# Side-chain swaps in a minibinder against an Actinomycetes methyltransferase

The target is a methyltransferase from Actinomycetes.

Target sequence: MTTPPHRTRLTFHGPLSETRADALVRRLTRHRPSTVLDIGCGSGELMLRVLAAAPGATGTGVDLDAGDLARGRKAAEERGLASRVRFVEESATGTTRGPAGLVLCVGSSQALGDRLPEALAELRRLVTDHGRVLLGEGFWERTPTPDELSRMWPDAAATDHPDLATLIGMAVDAGFRPEWTETASLDEWEAFESGYLADTEVWLAAHPRHPLAEETRQRVDRHRARWLTYRGVLGLAYLTLVPTA

Starting binder sequence: MSKEEYRKVRRVLKRHFGFLLDVPEELVEAVEALSDDERFKERLRRGARLNGRNLSAASVQLIVDEIRAELAKD

The two are predicted to dock like this:
């Protein structure tokens, strides 16, 4: 009996296009980092691309997802990077890794602190002088209405994210200067959310009366409804941050 | 579970599974088994697998311990 797919069509597990990833890699390697630390690295795709573009650099990725880490190790081996990168199964909270010349923290600041100022203080500790931090962080493109919040996720609140100006101000207060500010486009969000569900939607179309179809349809429909509520309201910033001396 | 307990559980889960602030519903639902340690761990691993995440037994135990510690706080 055919079952619902478990895989996605995603290279990055976030709203990040190939074009933006290439641009980020070029910007981050311009300063020739010798060490890279990837907080909440998952399979480490962005870190591996940085290492490929920065000969001689070494990397450490930290995550609890053993499956992602295994995929990252395999990708590193296939790309000839295995001797320059470590994937470590451990919590990033209170990490003893680093400091590093380049720190990647994309969608993972909550691993470093329950509140953004705490996470930013940790990022400041984790980056060397003259280094860089890439911070991928959520922000409100506009203040969501109470109705929109009630349709996002349980206990969603306007205080869950700053707006972009406040987010950047928090980074400055934590001892950074924003070298570059970018935000994920609607196209990137669409590719992310579509790539997450695409195979399951195709399976549902082909198996409308399968015993698992009702449960699968309800889960997928809730996920899509949530996305279509936050679309254009929740953003993701990609901030390239320089620690101040 | 109470609204306060729910918030505490979501906070811990966000540390490890959160993307932006959204925690997969299957992981939050795992807490229905909070009173049964082995069932809770099994449901947490299952919820993670449904969302493409494969956790070791040690990582699951770490997360369970963090949740219980957070719930013990006033």
């Amino acid at each position: 009996m055919t079952t619902p797919p478990h895989r996605t069509r995603l290279t990055f597990h976030g709203p990040l296009s190939e074009t933006r990833a290439d641009a980020l890699v070029r910007r981050l390697t311009r300063h020739r980092p010798s060490t890279v630390l990837d907080i909440g690295c998952g399979s480490g795709e962005l870190m591996l691309r940085v290492l490929a573009a920065a000969p001689g650099a070494t990397g450490t990725g930290v995550d609890l997802d053993a499956g992602d880490l295994a995929r990252g190790r395999k990708a590193a081996e296939e790309r000839g990077l295995a001797s320059r990168v470590r994937f470590v199964e451990e919590s990033a909270t209170g990490t003893t890794r680093g400091p590093a010349g380049l720190v990647l923290c994309v969608g993972s600041s909550q691993a470093l602190g329950d509140r953004l100022p705490e996470a930013l203080a940790e990022l400041r500790r984790l980056v060397t002088d003259h280094g860089r931090v890439l911070l991928g962080e959520g922000f409100w493109e506009r203040t969501p209405t109470p109705d929109e919040l009630s349709r996002m996720w349980p206990d969603a609140a306007a205080t869950d994210h700053p707006d972009l100006a406040t987010l950047i101000g928090m980074a400055v207060d934590a001892g950074f200067r924003p070298e570059w500010t970018e935000t994920a486009s609607l196209d990137e969000w669409e590719a992310f959310e579509s790539g997450y569900l695409a195979d399951t939607e195709v399976w549902l179309a082909a198996h409308p009366r399968h015993p698992l179809a009702e449960e699968t349809r309800q889960r997928v429909d809730r996920h899509r409804a949530r996305w279509l509520t936050y679309r254009g309201v929740l953003g993701l910033a990609y901030l390239t941050l320089v620690p101040t001396a | 579970m109470s609204k306060e307990e729910y918030r505490k559980v979501r906070r811990v889960l966000k540390r490890h599974f959160g993307f932006l602030l959204d925690v997969p519903e299957e992981l939050v639902e795992a807490v229905e088994a909070l009173s049964d340690d082995e069932r809770f761990k099994e449901r947490l691993r299952r919820g993670a697998r449904l969302n493409g995440r494969n956790l070791s037994a040690a990582s699951v135990q770490l997360i369970v311990d963090e949740i219980r510690a957070e719930l013990a706080k006033d």

Every structure and every change in binding described here is a computed prediction, not a measurement.

## F19V

The first swap in the binder is F19V, and the predicted outcome is essentially no change in binding. F19 sits in a loop and rests against the target's F192, while the smaller valine finds no steady partner. That aromatic contact seems dispensable in this setting. The starting design remains the reference, the best design so far, on which the next variant is built.

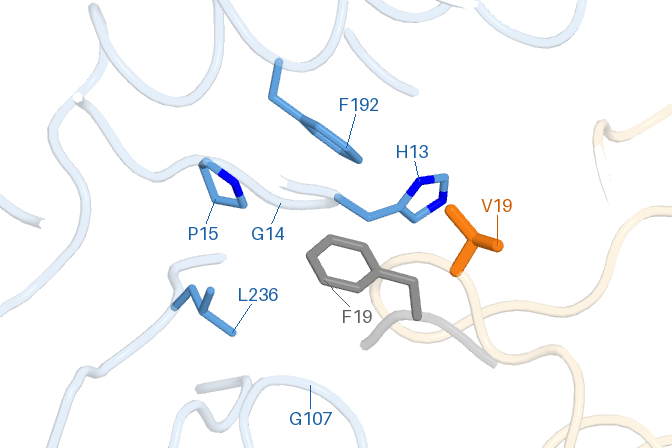
F19V near the target's H13, F192 and L236, with the old side chain in gray, the new one in orange and target residues in blue. Dashes in these pictures mark polar contacts in a single prediction; the discussion ignores those that don't recur across predictions.

## D22F

The D22F variant is predicted to bind more avidly than the reference. In the binder's first strand, D22 lies against the target's W153 and forms a salt bridge with its R226. Phenylalanine gives up the charge pairing but leans on both side chains, and binder F19 picks up the target's W189. A broad ring appears to suit these flat groups better than a small carboxylate does. D22F is carried forward.

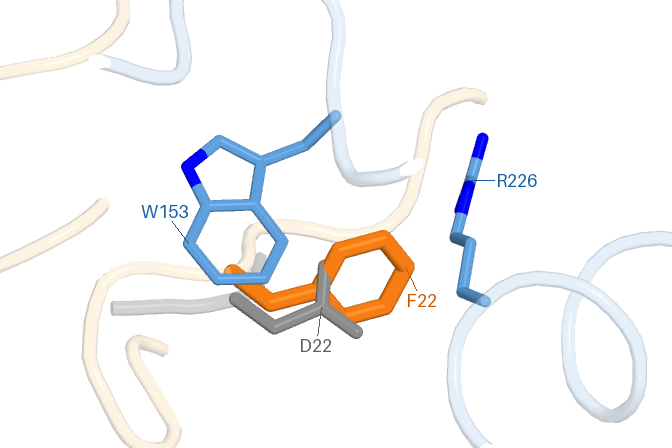
D22F with the target's W153 and R226.

## G52Y

With G52Y, the modelled hold on the target is tighter. The binder's loop glycine only grazes the target's H6 and D65. Tyrosine reaches target residues H6, R7, T8 and Y196 and hydrogen-bonds to T200, while binder N51 gains a backbone hydrogen bond to that same Y196. The ring probably fills space that glycine leaves empty. G52Y joins the reference.

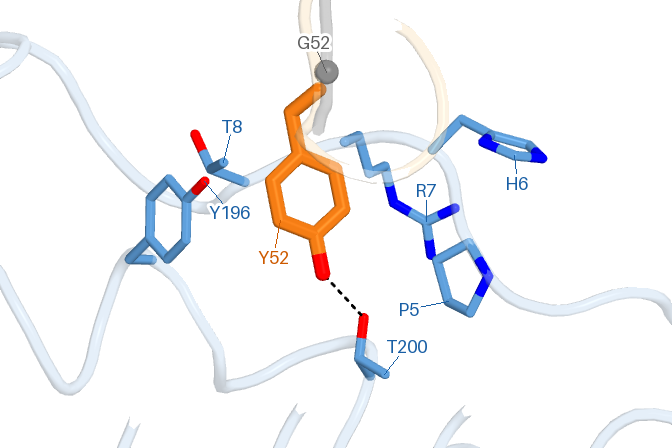
G52Y with the target's H6, R7, T8, Y196 and T200.

## R43W

The complex bearing R43W is predicted to be looser than the reference complex. Neither arginine nor tryptophan at this spot in the binder's third helix touches the target steadily. Elsewhere, binder F22 loses the target's W153 and binder P24 gains its P154, but the contacts offer no clear explanation. R43 stays.

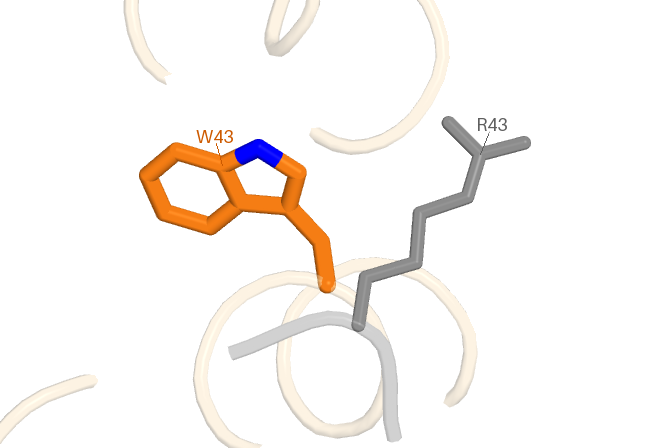
R43W, with no target residue close enough to be drawn.

## R15W

The R15W variant is expected to bind far more weakly than the reference. R15, in the binder's first helix, forms a salt bridge with the target's D114. Tryptophan lies against D114 and nearby Q110 but has no charge to offer. The pose shifts, separating binder Y6 and R10 from the target's D155, and binder F22 from its W153. The salt bridge may help hold the whole helix in place, and R15 is retained.

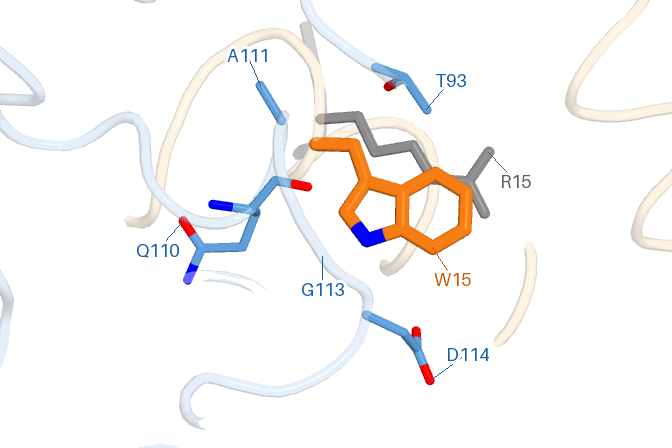
R15W with the target's Q110, A111 and D114.

## F19Q/F22I

Next comes F19Q/F22I, and the predicted outcome is a steep decline in binding. Binder F19 nestles against the target's G107 and W189, whereas glutamine makes only a backbone hydrogen bond with G107. At binder position 22, isoleucine keeps the target's W153 and trades its H223 for Y230. Losing both rings plausibly leaves the surfaces poorly fitted, though the cost cannot be divided between the swaps. Neither is kept.

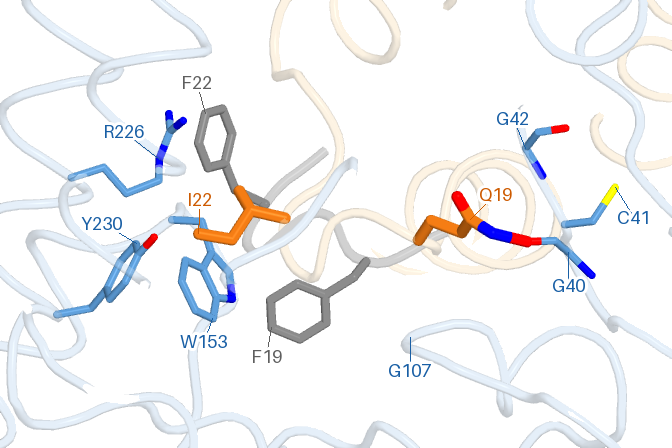
F19Q/F22I with the target's G107, W153 and Y230.

## Y6F/R46H/L50V

The Y6F/R46H/L50V variant is predicted to bind more avidly than the reference. In the binder's first helix, F6 keeps tyrosine's contacts with the target's P154 and D155. In the third helix, R46 had a salt bridge with the target's E215. H46 instead lies against target R219 and R222, hydrogen-bonds to R222 and makes a backbone hydrogen bond to R226. In the second strand, L50 touched the target's R219, while V50 makes a backbone hydrogen bond to its Y196.

The pose also shifts: binder K14 meets the target's Q110, binder F19 reaches its G138 and H161, and binder F22 leaves W153. The gain may come from this reseating, and no single swap can claim it. All three are carried forward.

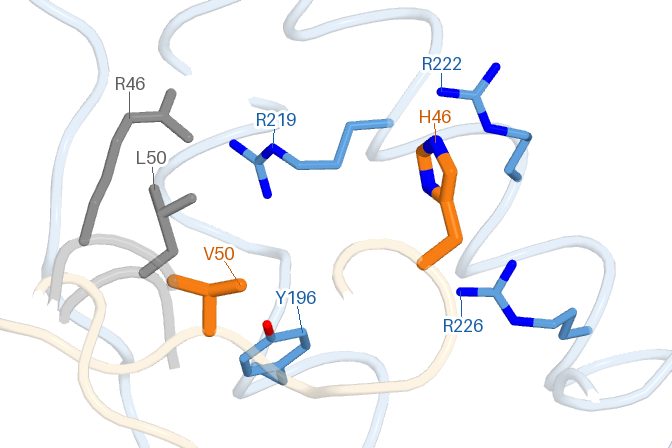
R46H and L50V with the target's Y196, R219, R222 and R226, the old binder laid onto the new pose.

## Y52W

Y52W leaves the predicted hold on the target neither tighter nor looser. In the current pose, binder Y52 touches the target's H6 and R71 and hydrogen-bonds to R71. Tryptophan lets go of R71 but both touches and hydrogen-bonds to H6. Either large aromatic seems able to serve here. The reference keeps Y52.

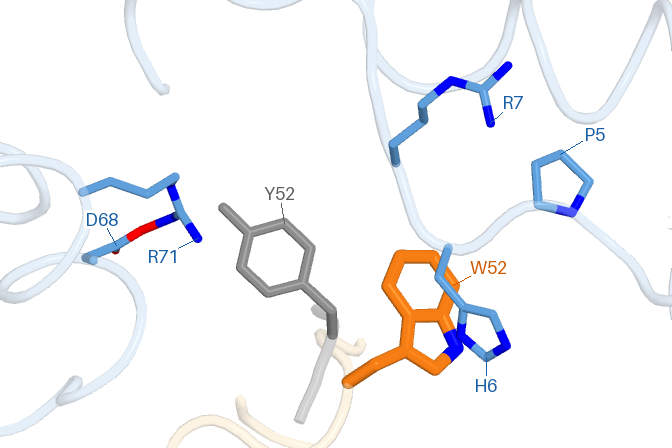
Y52W with the target's H6 and R71.

## Y52G

The complex bearing Y52G is computed to be much looser than the reference complex. Returning to glycine removes the ring's contacts with the target's H6 and R71, leaving only a faint brush with H6 and D65. The pose moves, and binder H46 loses its hydrogen bond to the target's R222. Together with the tyrosine and tryptophan results, this suggests that aromatic bulk here steadies the interface. Y52 stays.

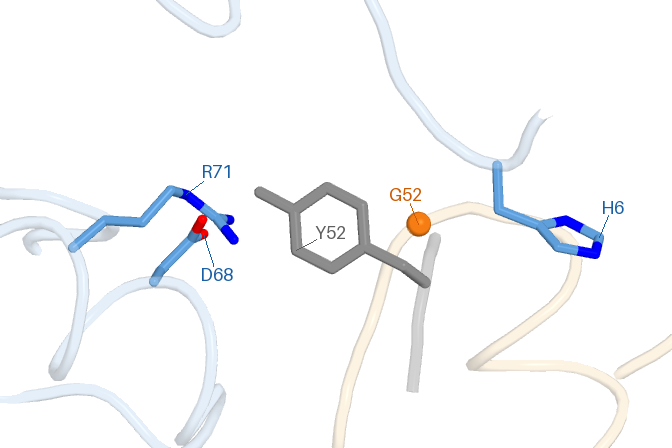
Y52G with the target's H6, D68 and R71.

## E25R

The E25R variant is expected to bind more weakly than the reference. E25, in the binder's second helix, now scarcely reaches the target's H6, and arginine makes no lasting contact. Binder L55 slips off the target's D65, but that also happens with Y52W at no apparent cost, so the contacts leave this result unexplained. E25 is retained.

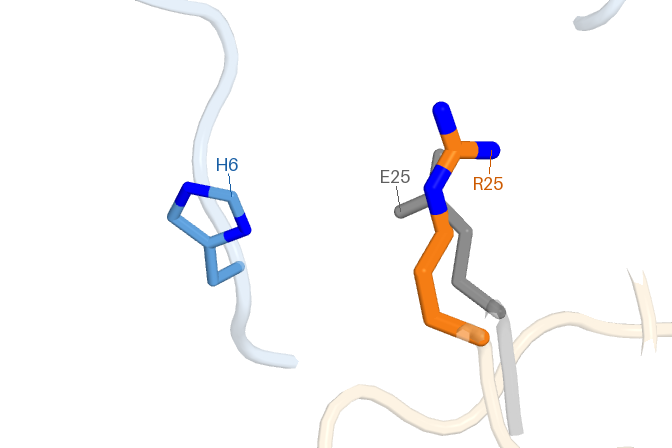
E25R with the target's H6.

## F22E

The binder next takes F22E, and the predicted outcome is a large decline in binding. In the reference, F22 now sits among the target's L10, H13, F192 and Y196, a largely hydrophobic and aromatic cluster. Glutamate touches W153 instead, in a shifted pose where binder K14 loses the target's Q110 and binder F6 loses its D155. Burying a carboxylate in that cluster would be costly, which may explain the move. F22 stays.

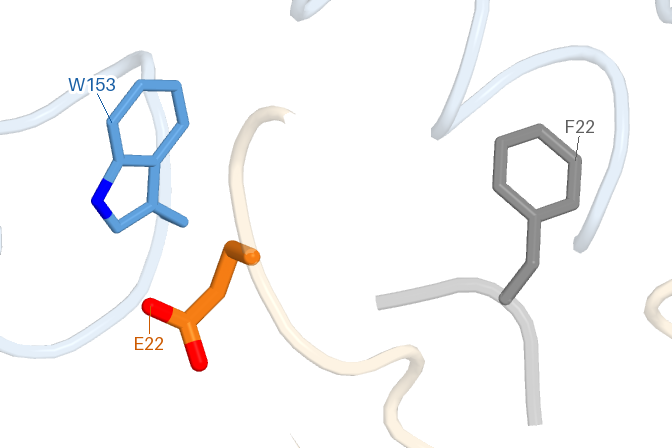
F22E with the target's W153, the old binder laid onto the new pose.

## F22N/R43W/V50E

The F22N/R43W/V50E variant is predicted to bind far less avidly than the reference. N22 loses the target's aromatic cluster and finds no steady replacement. W43 exchanges arginine's contact with the target's P154 for a hydrogen bond to D155. E50 trades valine's backbone hydrogen bond to target Y196 for salt bridges with R222 and R226, and the pose shifts.

The new polar contacts do not appear to compensate. Losing F22 is a plausible cause, but R43W also fared worse alone, so the blame cannot be assigned. None of these swaps is kept.

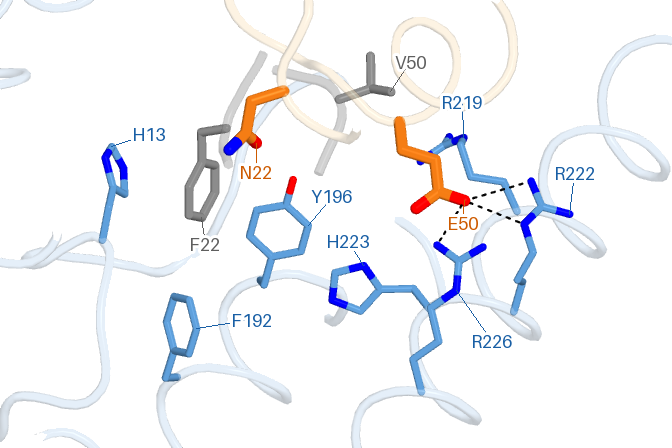
V50E and F22N with the target's H13, F192, Y196, R222 and R226.

## R15Q/L62R

With R15Q/L62R, the modelled hold on the target is much looser. Q15 reduces the salt bridge with the target's D114 to a hydrogen bond, and binder R11 loses touch with D114 too. In the fourth helix, L62 rests on the target's L64, which arginine hardly reaches. The variant gives up both a charge pair and a hydrophobic contact, and either could matter, though the result agrees with R15W. The reference is unchanged.

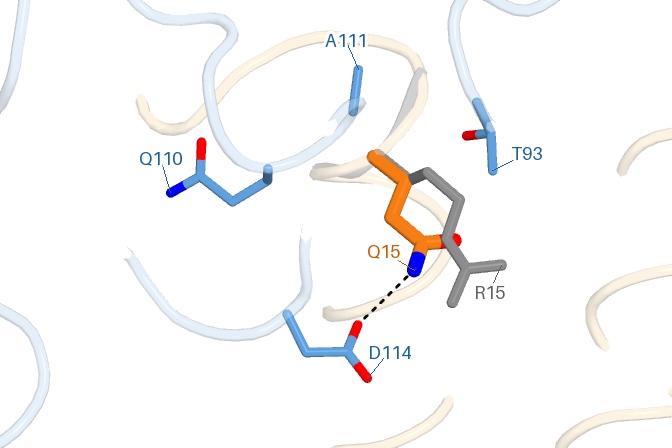
R15Q with the target's Q110, A111 and D114.

## E42Q/N51K

The complex bearing E42Q/N51K is predicted to be tighter than the reference complex. Position 42, in the binder's third helix, has no steady target contact as either glutamate or glutamine. In the second strand, N51 only skims the target's H13 and D65, while lysine forms salt bridges with D65 and D68. A long, positive side chain suits that acidic patch and is the more obvious explanation, although N51K is not tested alone. Both swaps are carried forward.

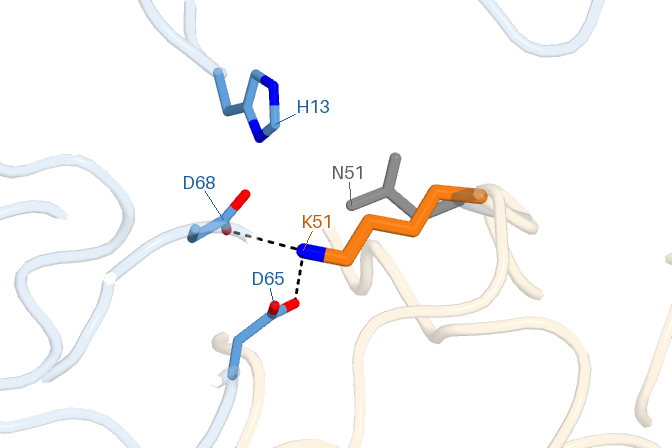
N51K with the target's H13, D65 and D68.

## H46R

The H46R variant is expected to bind about as tightly as the reference. Arginine keeps the contact with the target's R222 and the backbone hydrogen bond to its R226, but replaces the hydrogen bond to R222 with a close approach of like charges. The shared contacts may be what counts, which hints that histidine alone does not account for the gain from Y6F/R46H/L50V. H46 stays.

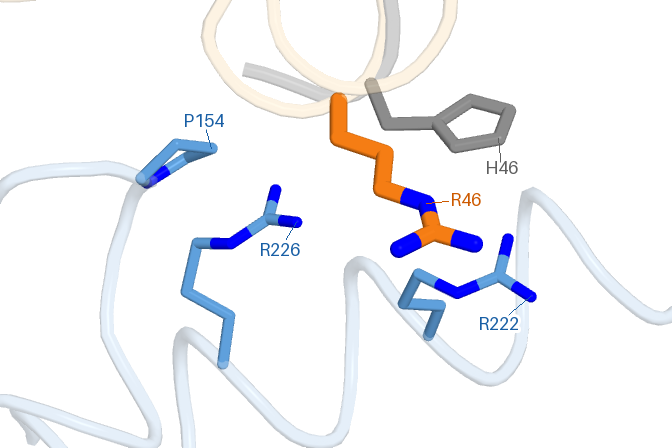
H46R with the target's R222 and R226.

## F6H

Swapping in F6H gives a sharp predicted decline in binding. Binder F6 lies over the target's P154 and D155. Histidine hydrogen-bonds to D155 but no longer covers the proline, and binder R15 loses a backbone hydrogen bond with the target's A111. Aromatic rings stack well on proline, and the larger six-membered ring of phenylalanine or tyrosine seems to fit better than this small, polar one. F6 is retained.

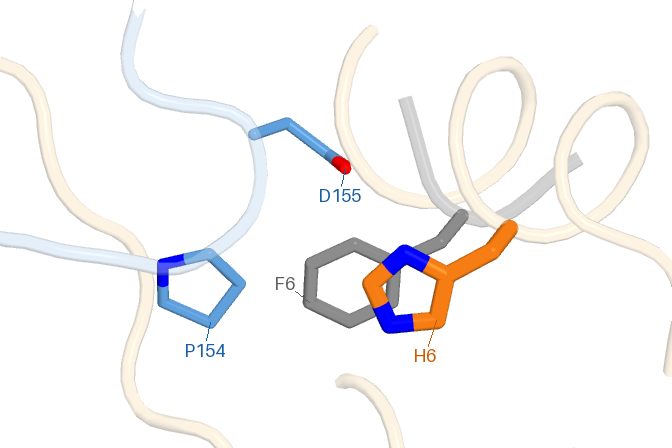
F6H with the target's P154 and D155.

## L20M

The L20M variant is predicted to bind about as well as the reference. Binder L20, in the loop after the first helix, sits against the target's W189 and F192. Methionine keeps both and extends to target G14 and P15, while binder R15 loses its backbone hydrogen bond with the target's A111. Either hydrophobic side chain appears adequate, and L20 stays.

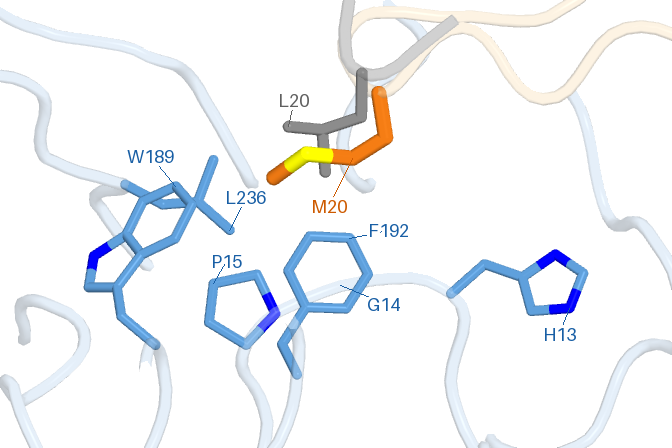
L20M with the target's G14, P15, W189 and F192.

## The final design

The best design overall carries Y6F/D22F/E42Q/R46H/L50V/N51K/G52Y. It is predicted to bind far better than the starting binder, and its interface is modelled with confidence.

Final binder sequence: MSKEEFRKVRRVLKRHFGFLLFVPEELVEAVEALSDDERFKQRLRHGARVKYRNLSAASVQLIVDEIRAELAKD

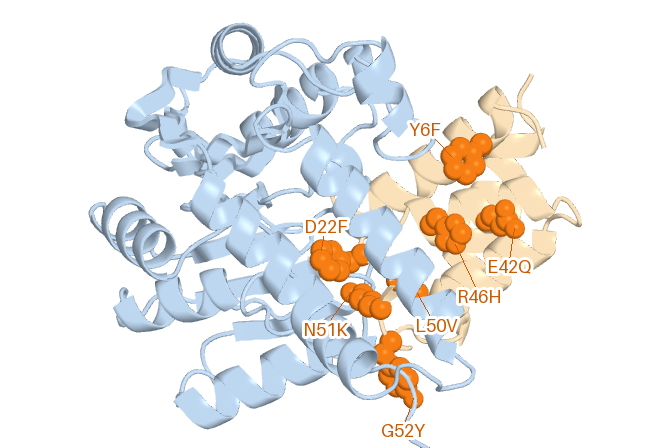
The whole final complex, with the target in pale blue, the binder in pale orange and the side chains that differ from the start as orange spheres.

## What this target wants from a binder

The predictions favor aromatic side chains at three binder positions: phenylalanine at 22 among the target's L10, H13, F192 and Y196; tyrosine or tryptophan at 52 against its H6; and phenylalanine or tyrosine at 6 over its P154. They also favor positive charges facing the target's aspartates, with arginine at 15 for D114 and probably lysine at 51 for D65 and D68.

Other binder positions look more forgiving. Leucine or methionine suits 20, and histidine or arginine suits 46. Position 19 tolerates valine in the starting design, though F19 has a broader set of target neighbors in the final pose. The binder's N54, S56 and S59 hydrogen-bond to the target's D65 or E89 in both the starting and final designs, but their importance is untested.

The predictions argue against acidic or small polar residues at binder position 22, glycine at 52, histidine at 6 and removing the charge at 15. They also disfavor E25R and R43W, for reasons the contacts do not reveal. In these models, a new hydrogen bond or salt bridge tends not to make up for displacing a well-seated aromatic ring.